# Substitutions in an antibody Fv against ribosomal protein bS6

Target, small ribosomal subunit protein bS6 from Clostridium novyi: MRNYETLFILNPSLDEEATKAAIEKFKGVIEKEGGVVENVDEWGRRKLAYPINKVNEGYYTLINFKANPELPRELERVFRITDGVMRFMVVNPEK

Starting Fv: VH: EVQLVQSGAEVKKPGSSVKVSCKASGYTFSYHELSWVRQAPGQGLEWMGVINGFFAYINYAQKFQGRVTITADESTSTAYMELSSLRSEDTAVYYCARMGTLRKDSAHYWGQGTLVTVSS VL: NFMLTQPHSVSESPGKTVTISCTRSSGSIGSDYVQWYQQRPGSAPTTVIYENSKRASGVPDRFSGSIDSSSNSASLTISGLKTEDEADYYCQSLDVSTYTYVFGGGTKLTVL

Backbone model:
Amino acid sequence: MRNYETLFILNPSLDEEATKAAIEKFKGVIEKEGGVVENVDEWGRRKLAYPINKVNEGYYTLINFKANPELPRELERVFRITDGVMRFMVVNPEK
Amino acid sequence: EVQLVQSGAEVKKPGSSVKVSCKASGYTFSYHELSWVRQAPGQGLEWMGVINGFFAYINYAQKFQGRVTITADESTSTAYMELSSLRSEDTAVYYCARMGTLRKDSAHYWGQGTLVTVSS
Amino acid sequence: NFMLTQPHSVSESPGKTVTISCTRSSGSIGSDYVQWYQQRPGSAPTTVIYENSKRASGVPDRFSGSIDSSSNSASLTISGLKTEDEADYYCQSLDVSTYTYVFGGGTKLTVL
Repeated sequence: MRNYETLFILNPSLDEEATKAAIEKFKGVIEKEGGVVENVDEWGRRKLAYPINKVNEGYYTLINFKANPELPRELERVFRITDGVMRFMVVNPEK
Repeated sequence: EVQLVQSGAEVKKPGSSVKVSCKASGYTFSYHELSWVRQAPGQGLEWMGVINGFFAYINYAQKFQGRVTITADESTSTAYMELSSLRSEDTAVYYCARMGTLRKDSAHYWGQGTLVTVSS
Repeated sequence: NFMLTQPHSVSESPGKTVTISCTRSSGSIGSDYVQWYQQRPGSAPTTVIYENSKRASGVPDRFSGSIDSSSNSASLTISGLKTEDEADYYCQSLDVSTYTYVFGGGTKLTVL
């Protein structure tokens, strides 16, 4: 297994319950695909330095996890199709 | 290897502006945040602000709010720091750094520094 | 924001052990990781310790970092002091509530 991180921004139009549900959804994708979630760091709501799709704030969350190299592609796929995800990136933090 | 290469030294007059560049290589520039830190002669390190252009966040130290502008060009992996209304007390070496909480085997990286001299 | 307070200077003889303290003024030292940087005269800082106690690549094992919740402080310990260790040392942490980076005032280490 390799170390990975993902940082993603959720639309602040999601209320607190919907925000938590989205985070749990992404954790669930990681675990379902054989990964291990090591840390969830919710940075919370922040003003954007520039608008993303006319939205001026975002809810930032960082997740550290271990996974096989195939898992990031599936997580990225789920990010792309999940309403409310404004930006994301999945990386190996050591590179 | 991770490298941060800064633009050369500058001499500026009071009241003017300076813009220092920091070209990054050897890592995923768009994922990581980059800070600007300065050091006046004989003084300690003073954090000025941080940017991540892809994730659209910037934060400035309160002391510099209104005078500093930090930008990034994702296509060239280059960050910029512009400081306006320069005074003699802004004479310092300006560093860019990939900073933050390190995870496991990661380490912070620093540019070579850029001396900015504000002549009275 | 909190402050990180370091002694202005410390000195010790070659071969001995020195400890540099970094005391956090408010909130817990354990709320975020502490980093330590070394800066030799005329040079850019380099990271020696990250995540409280992990050595950066190429840093000798005689450098160690720790935190102490009872004194709300972090410490950099250098054993087997060498003259090449003479430098300024800075601790640093993140204030997550404001997302600002906080540096200690720095400590000048003299090896006599």

The site spans a set of target strands and their adjoining loops. The strands present hydrophobic and aromatic residues (L7, I9, W43, Y60, M89, V91) alongside charged ones (E5, D41, R46, R87), while the loops contribute L48 to Y50 and P93 to K95. The starting Fv engages mainly through CDR-H2, with further contacts from CDR-H1 and CDR-L3.

Binder residues are marked HC (heavy chain) or LC (light chain), and unmarked residues belong to the target. Numbering is sequential along each chain. Each design is made from and compared with the parent, the best design so far. All structures and changes in binding described here come from computation, not experiment.

1. HC A56->F + HC Y57->L + HC I58->W. In this CDR-H2 stretch, HC A56 lies against L48 and Y50 and shares a backbone hydrogen bond with A49. HC Y57 rests on W43 and Y60, and HC I58 on A49. The design is predicted to bind worse and is dropped. It has no reliable modelled placement. Crowding by the new rings is plausible, but the three effects cannot be separated.

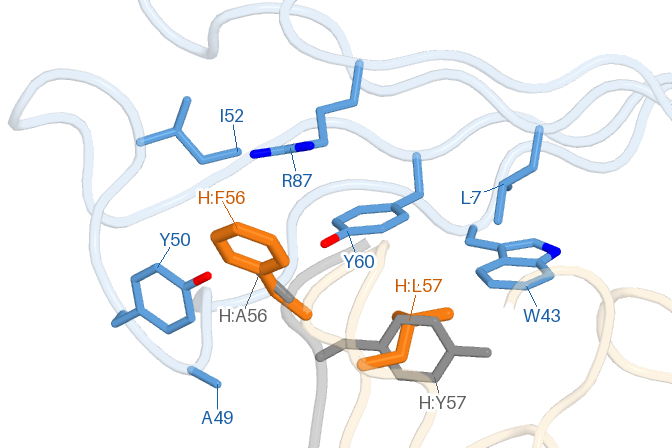
HC A56->F + HC Y57->L, with old side chains in gray, new ones in orange, and target residues including W43, A49, Y50 and Y60 in blue. In every panel, a dashed line is a polar contact in that particular model; a bond that most other predictions lack is treated as absent in the text.

2. HC I58->T. The isoleucine lies against A49. Predicted affinity rises, and this design becomes the parent. The smaller, more polar threonine only grazes A49, which suggests that hydrophobic bulk is unnecessary here, though the contacts do not explain the gain.

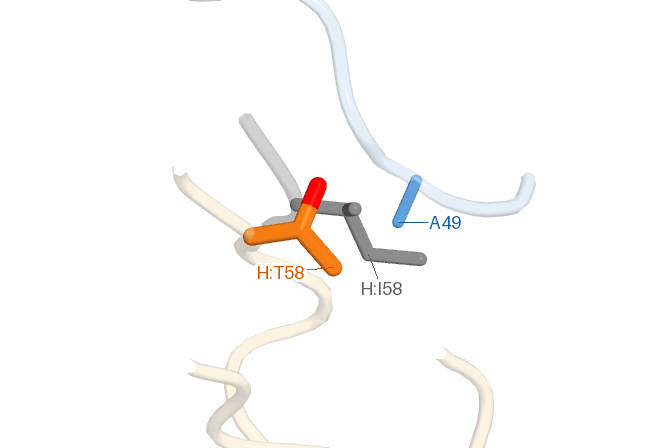
HC I58->T beside target A49.

3. HC Y57->S. The tyrosine sits against the aromatic side chains of W43 and Y60. Predicted affinity falls sharply, so the parent stands. The bound arrangement is uncertain, but serine is probably too short to replace the ring's packing.

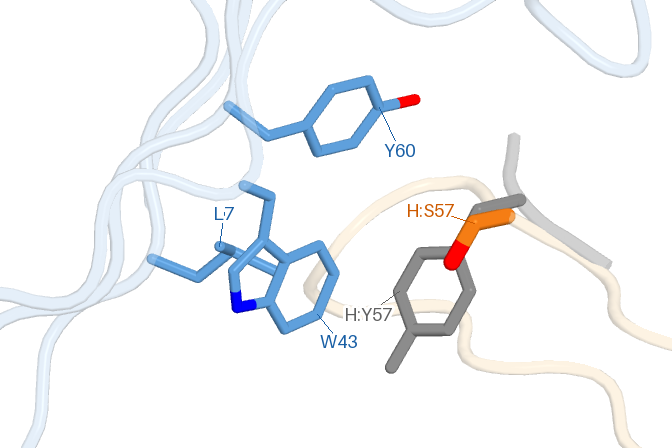
HC Y57->S laid onto the parent's pose, with target L7, W43 and Y60.

4. HC Y57->W. The same tyrosine, on W43 and Y60, gives way to a larger aromatic residue. This design is far inferior by the score and is set aside. No dependable complex emerges. Aromatic character alone seems insufficient, perhaps because the indole has the wrong size or shape for this space.

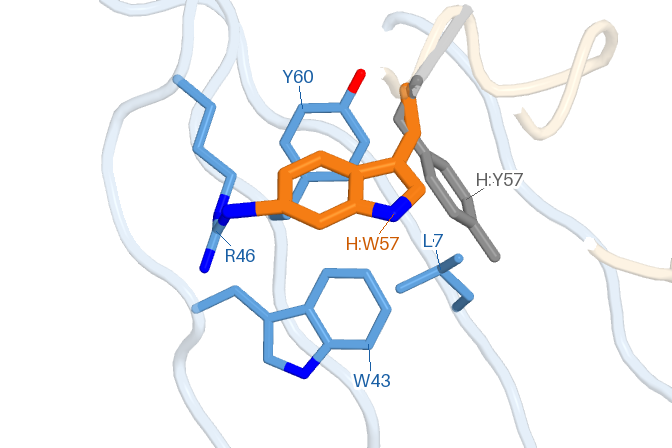
HC Y57->W near target L7, W43, R46 and Y60.

5. HC F54->R. This CDR-H2 phenylalanine lies on R87 and M89, and its backbone hydrogen-bonds to R87. Predicted affinity is much lower, and the parent is kept. The Fv cannot be placed with confidence. Arginine removes the ring and would bring positive charge near R87, and either change could be costly.

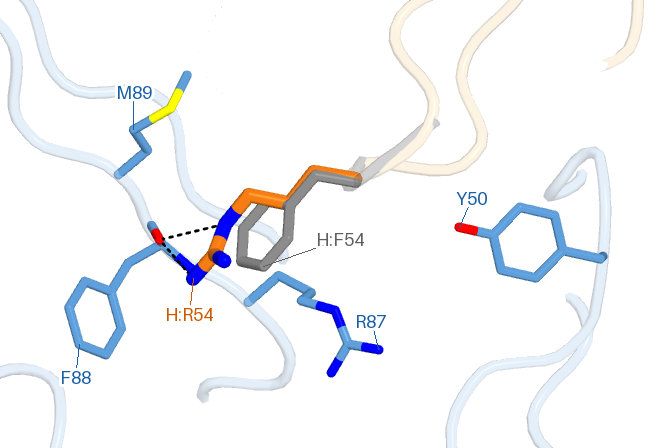
HC F54->R with target Y50, R87, F88 and M89.

6. HC F54->L. Leucine replaces the ring that covers R87 and M89. The design is predicted to bind much worse and is discarded. Its placement is unresolved. Since leucine is also hydrophobic, this parent may depend on the ring's shape or reach.

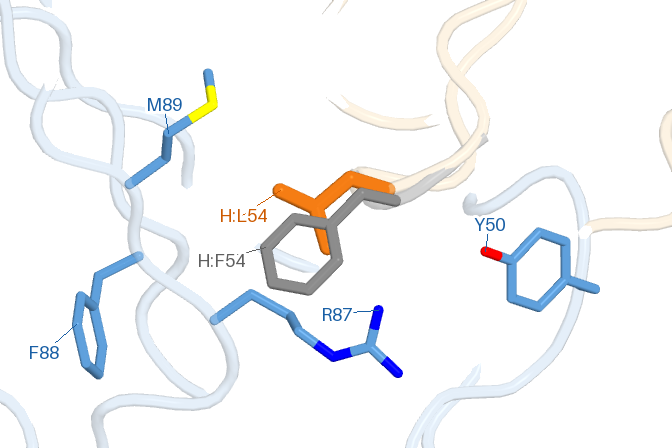
HC F54->L with target Y50, R87, F88 and M89.

7. HC Y31->R + HC F54->L + HC H108->F + LC Y99->R. In the current parent, HC Y31 (CDR-H1) touches M89 and V91, and HC F54 touches R87 and M89. HC H108 (CDR-H3) and LC Y99 (CDR-L3) make no lasting contact. Predicted affinity falls steeply, and nothing is carried forward. HC L54 keeps the phenylalanine's contacts and LC R99 reaches W43, but neither HC R31 nor HC F108 engages steadily. HC R103 also loses its salt bridge to D41. The leucine is a likely contributor, given design 6, although its contacts do not show why.

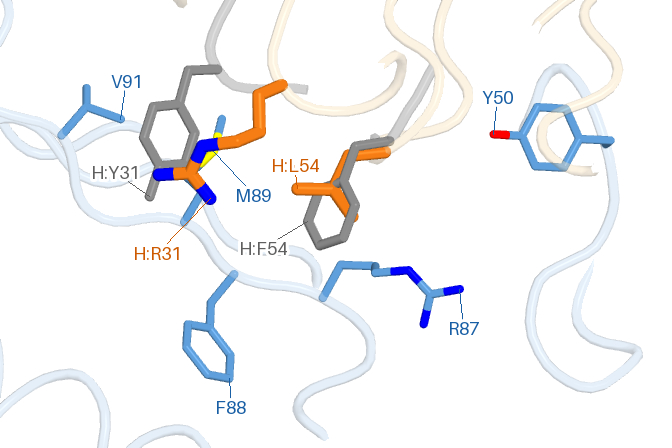
HC F54->L + HC Y31->R near target Y50, R87, M89 and V91.

8. HC F54->N. A small polar amide takes the place of the ring on R87 and M89. The result is far inferior by the score, leaving the parent unchanged. There is no trustworthy pose to inspect, but lost nonpolar packing is a reasonable guess.

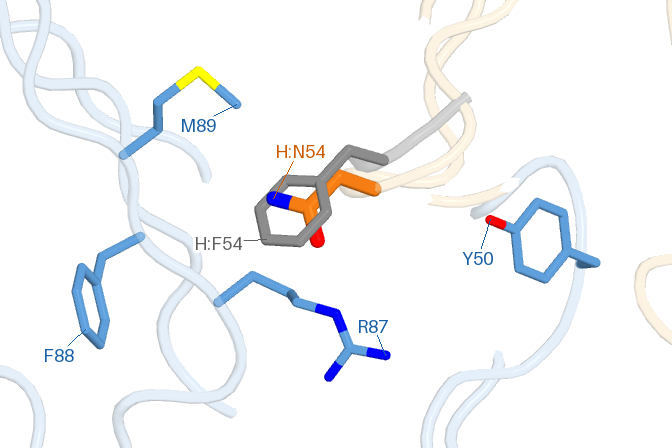
HC F54->N with target Y50, R87, F88 and M89.

9. HC Y31->R + HC K104->L + LC Y99->R. HC Y31 rests on M89 and V91, while HC K104 (CDR-H3) and LC Y99 have no consistent target partner. Predicted affinity is higher, making this the new parent. HC R31 only brushes M89, HC L104 settles against P93, and LC R99 lies on W43 and forms a salt bridge with D41. The new packing and charge pair may outweigh both the lost tyrosine contacts and the closeness of LC R99 to the like-charged R46. No single substitution can take the credit.

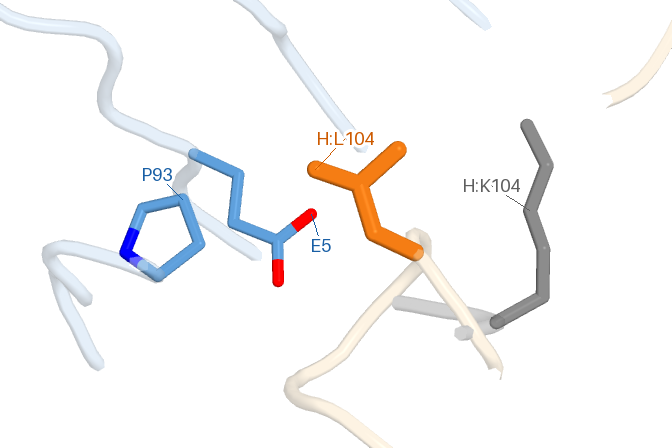
HC K104->L near target E5 and P93, with the earlier binder laid onto the new pose.

10. HC F54->L. In this parent the phenylalanine still covers R87 and M89, and its backbone hydrogen-bonds to both Y50 and R87. Predicted affinity is far lower, so the substitution is not kept. No convincing pose is found. The changes from design 9 apparently do not make up for losing the ring.

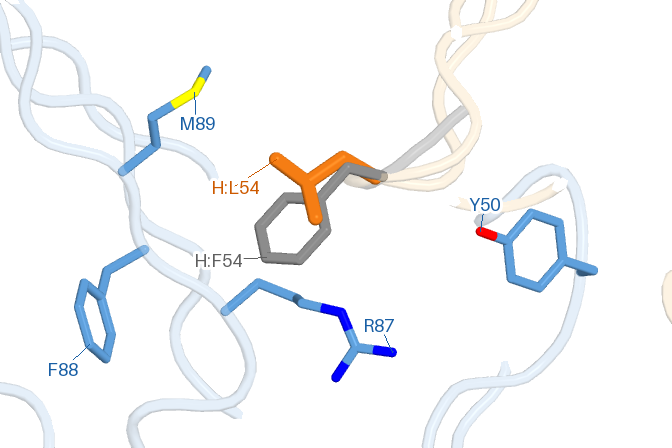
HC F54->L beside target Y50, R87, F88 and M89.

11. HC Y57->F. The tyrosine now contacts R46 as well as W43 and Y60. The design is predicted to bind worse, and tyrosine stays. Phenylalanine retains W43 and Y60 but loses R46, while HC R103 picks up P93. The loss is milder than with serine or tryptophan, suggesting that this ring size fits and that the hydroxyl adds something, possibly through R46.

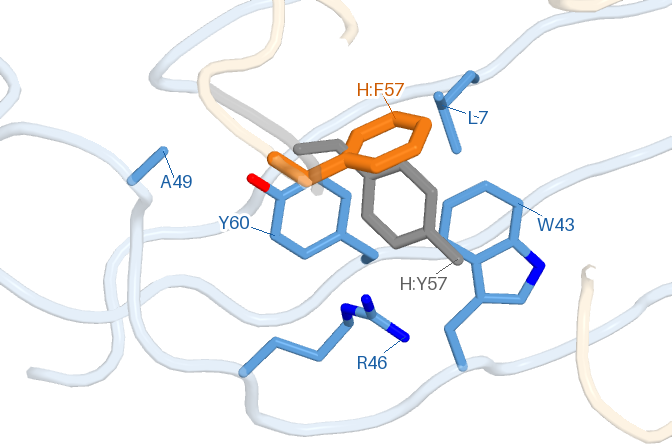
HC Y57->F among target W43, R46 and Y60.

12. HC S30->V + HC A56->G + HC L104->Y. HC S30 (CDR-H1) skims M89, and HC L104 touches P93. HC A56 nestles against L48 and Y50, with backbone hydrogen bonds to A49 and Y60. Predicted affinity falls a long way, and the parent remains. HC V30 and HC Y104 keep the earlier contacts, and HC E74 gains a hydrogen bond to Y50, but HC G56 retains only the bond to A49. Losing the methyl group and loosening the backbone is a likely cause, though it is not tested alone.

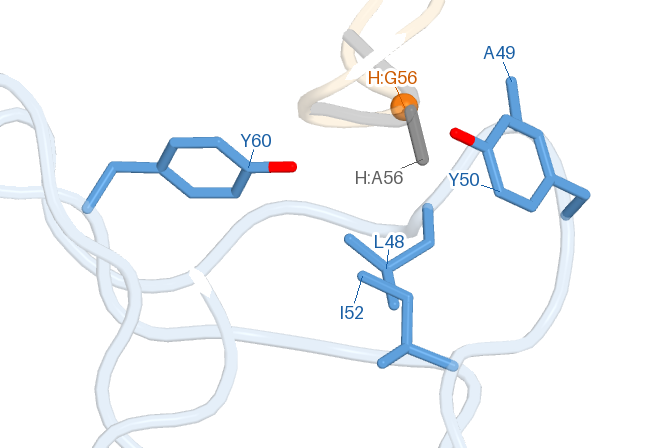
HC A56->G with target L48, A49, Y50 and Y60.

13. HC A56->I. The alanine sits against L48 and Y50 and bonds through its backbone to A49 and Y60. By the score this design is far inferior, and it is dropped. Its binding geometry is uncertain. A branched side chain probably cannot fit where the backbones approach so closely. Together with designs 1 and 12, this points to a space suited to a methyl group.

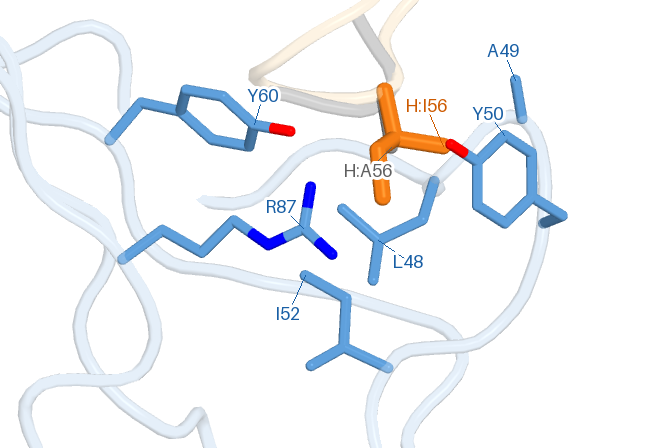
HC A56->I with target L48, A49, Y50 and Y60.

14. HC N52->L. This CDR-H2 asparagine has no persistent contact with the target. The design is predicted to bind better and takes over as parent. Leucine makes light contact with L7, while HC F54 comes away from M89. A nonpolar residue may suit the neighbouring hydrophobic surface, but such a slight contact does not fully explain the result.

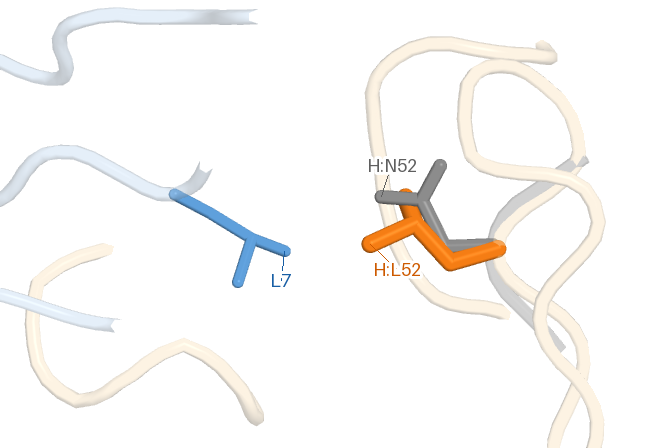
HC N52->L beside target L7.

15. HC F54->L + HC M99->I + HC G100->L + LC D32->N. HC F54 now rests only on R87, to which its backbone also bonds. The two CDR-H3 residues and LC D32 (CDR-L1) make no stable contact. Predicted affinity is essentially unchanged, and the parent is retained. HC L54 keeps just the backbone bond, HC L100 grazes P93, and HC I99 and LC N32 remain unengaged. Elsewhere, HC F55 gains packing with Y60, HC T101 meets P93, and the HC L102 backbone bonds to E5, while HC L104 leaves E5 and P93. These shifts may offset the missing ring, or the ring may matter less with HC L52 present.

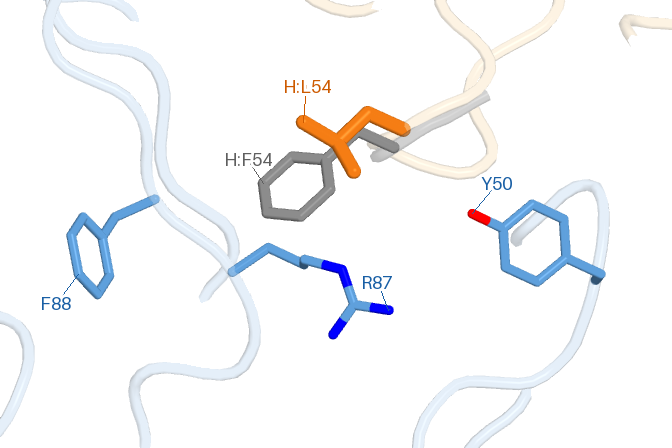
HC F54->L with target Y50, R87 and F88.

16. HC R31->Y + HC E33->L + HC F54->L + HC H108->F. In the parent, HC R31 lies on M89, and HC F54 has its packing and backbone bond with R87. HC E33 (CDR-H1) and HC H108 lack regular target contacts. Predicted affinity rises, and the substitutions are kept. The restored HC Y31 covers M89 and V91, the HC L54 backbone bonds to Y50 and R87, HC F108 brushes K95, and HC L33 stays unengaged. HC L102 gains a backbone bond to E5 and packing with L62 and M89, as HC L104 leaves E5 and P93. Fuller coverage around M89 may make the ring at HC 54 dispensable, but nothing shows that leucine itself helps there.

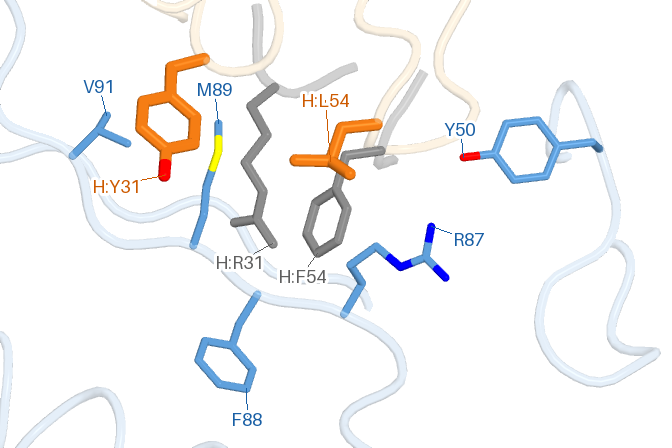
HC F54->L + HC R31->Y near target Y50, R87, M89 and V91.

Design 16 is the best overall, with a confidently modelled interface and much higher predicted affinity than the start. It carries HC E33->L + HC N52->L + HC F54->L + HC I58->T + HC K104->L + HC H108->F + LC Y99->R.

Final Fv: VH: EVQLVQSGAEVKKPGSSVKVSCKASGYTFSYHLLSWVRQAPGQGLEWMGVILGLFAYTNYAQKFQGRVTITADESTSTAYMELSSLRSEDTAVYYCARMGTLRLDSAFYWGQGTLVTVSS VL: NFMLTQPHSVSESPGKTVTISCTRSSGSIGSDYVQWYQQRPGSAPTTVIYENSKRASGVPDRFSGSIDSSSNSASLTISGLKTEDEADYYCQSLDVSTRTYVFGGGTKLTVL

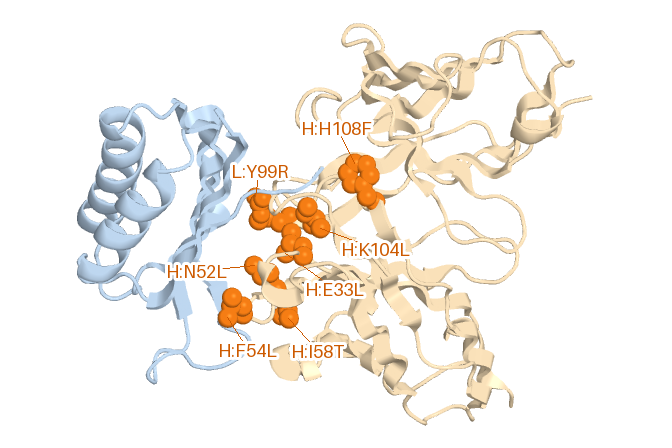
The whole final complex, with the target in pale blue, the binder in pale orange, and side chains that differ from the start as orange spheres.

For this target, the predictions favor a close-fitting CDR-H2 whose backbone hydrogen-bonds to R46, A49, Y50, Y60 and R87. HC F55, which is never varied, covers the patch formed by L7, I9, R87, F88 and M89. Beside it, the preferred residues are a small alanine at HC 56 against L48 and Y50, tyrosine at HC 57 against W43, R46 and Y60, threonine at HC 58, and a nonpolar leucine at HC 52.

Around this core, the predictions favor packing on M89 and V91 by HC Y31, on L62 and M89 by HC L102, and a positive charge at LC 99 facing D41, although this support comes from combined substitutions. They argue against bulk or glycine at HC 56 and against shrinking, enlarging or removing the hydroxyl from HC Y57. At HC 54, arginine and asparagine are disfavored and phenylalanine is the safer choice, since leucine is tolerated only alongside HC L52 and further changes that include CDR-H3.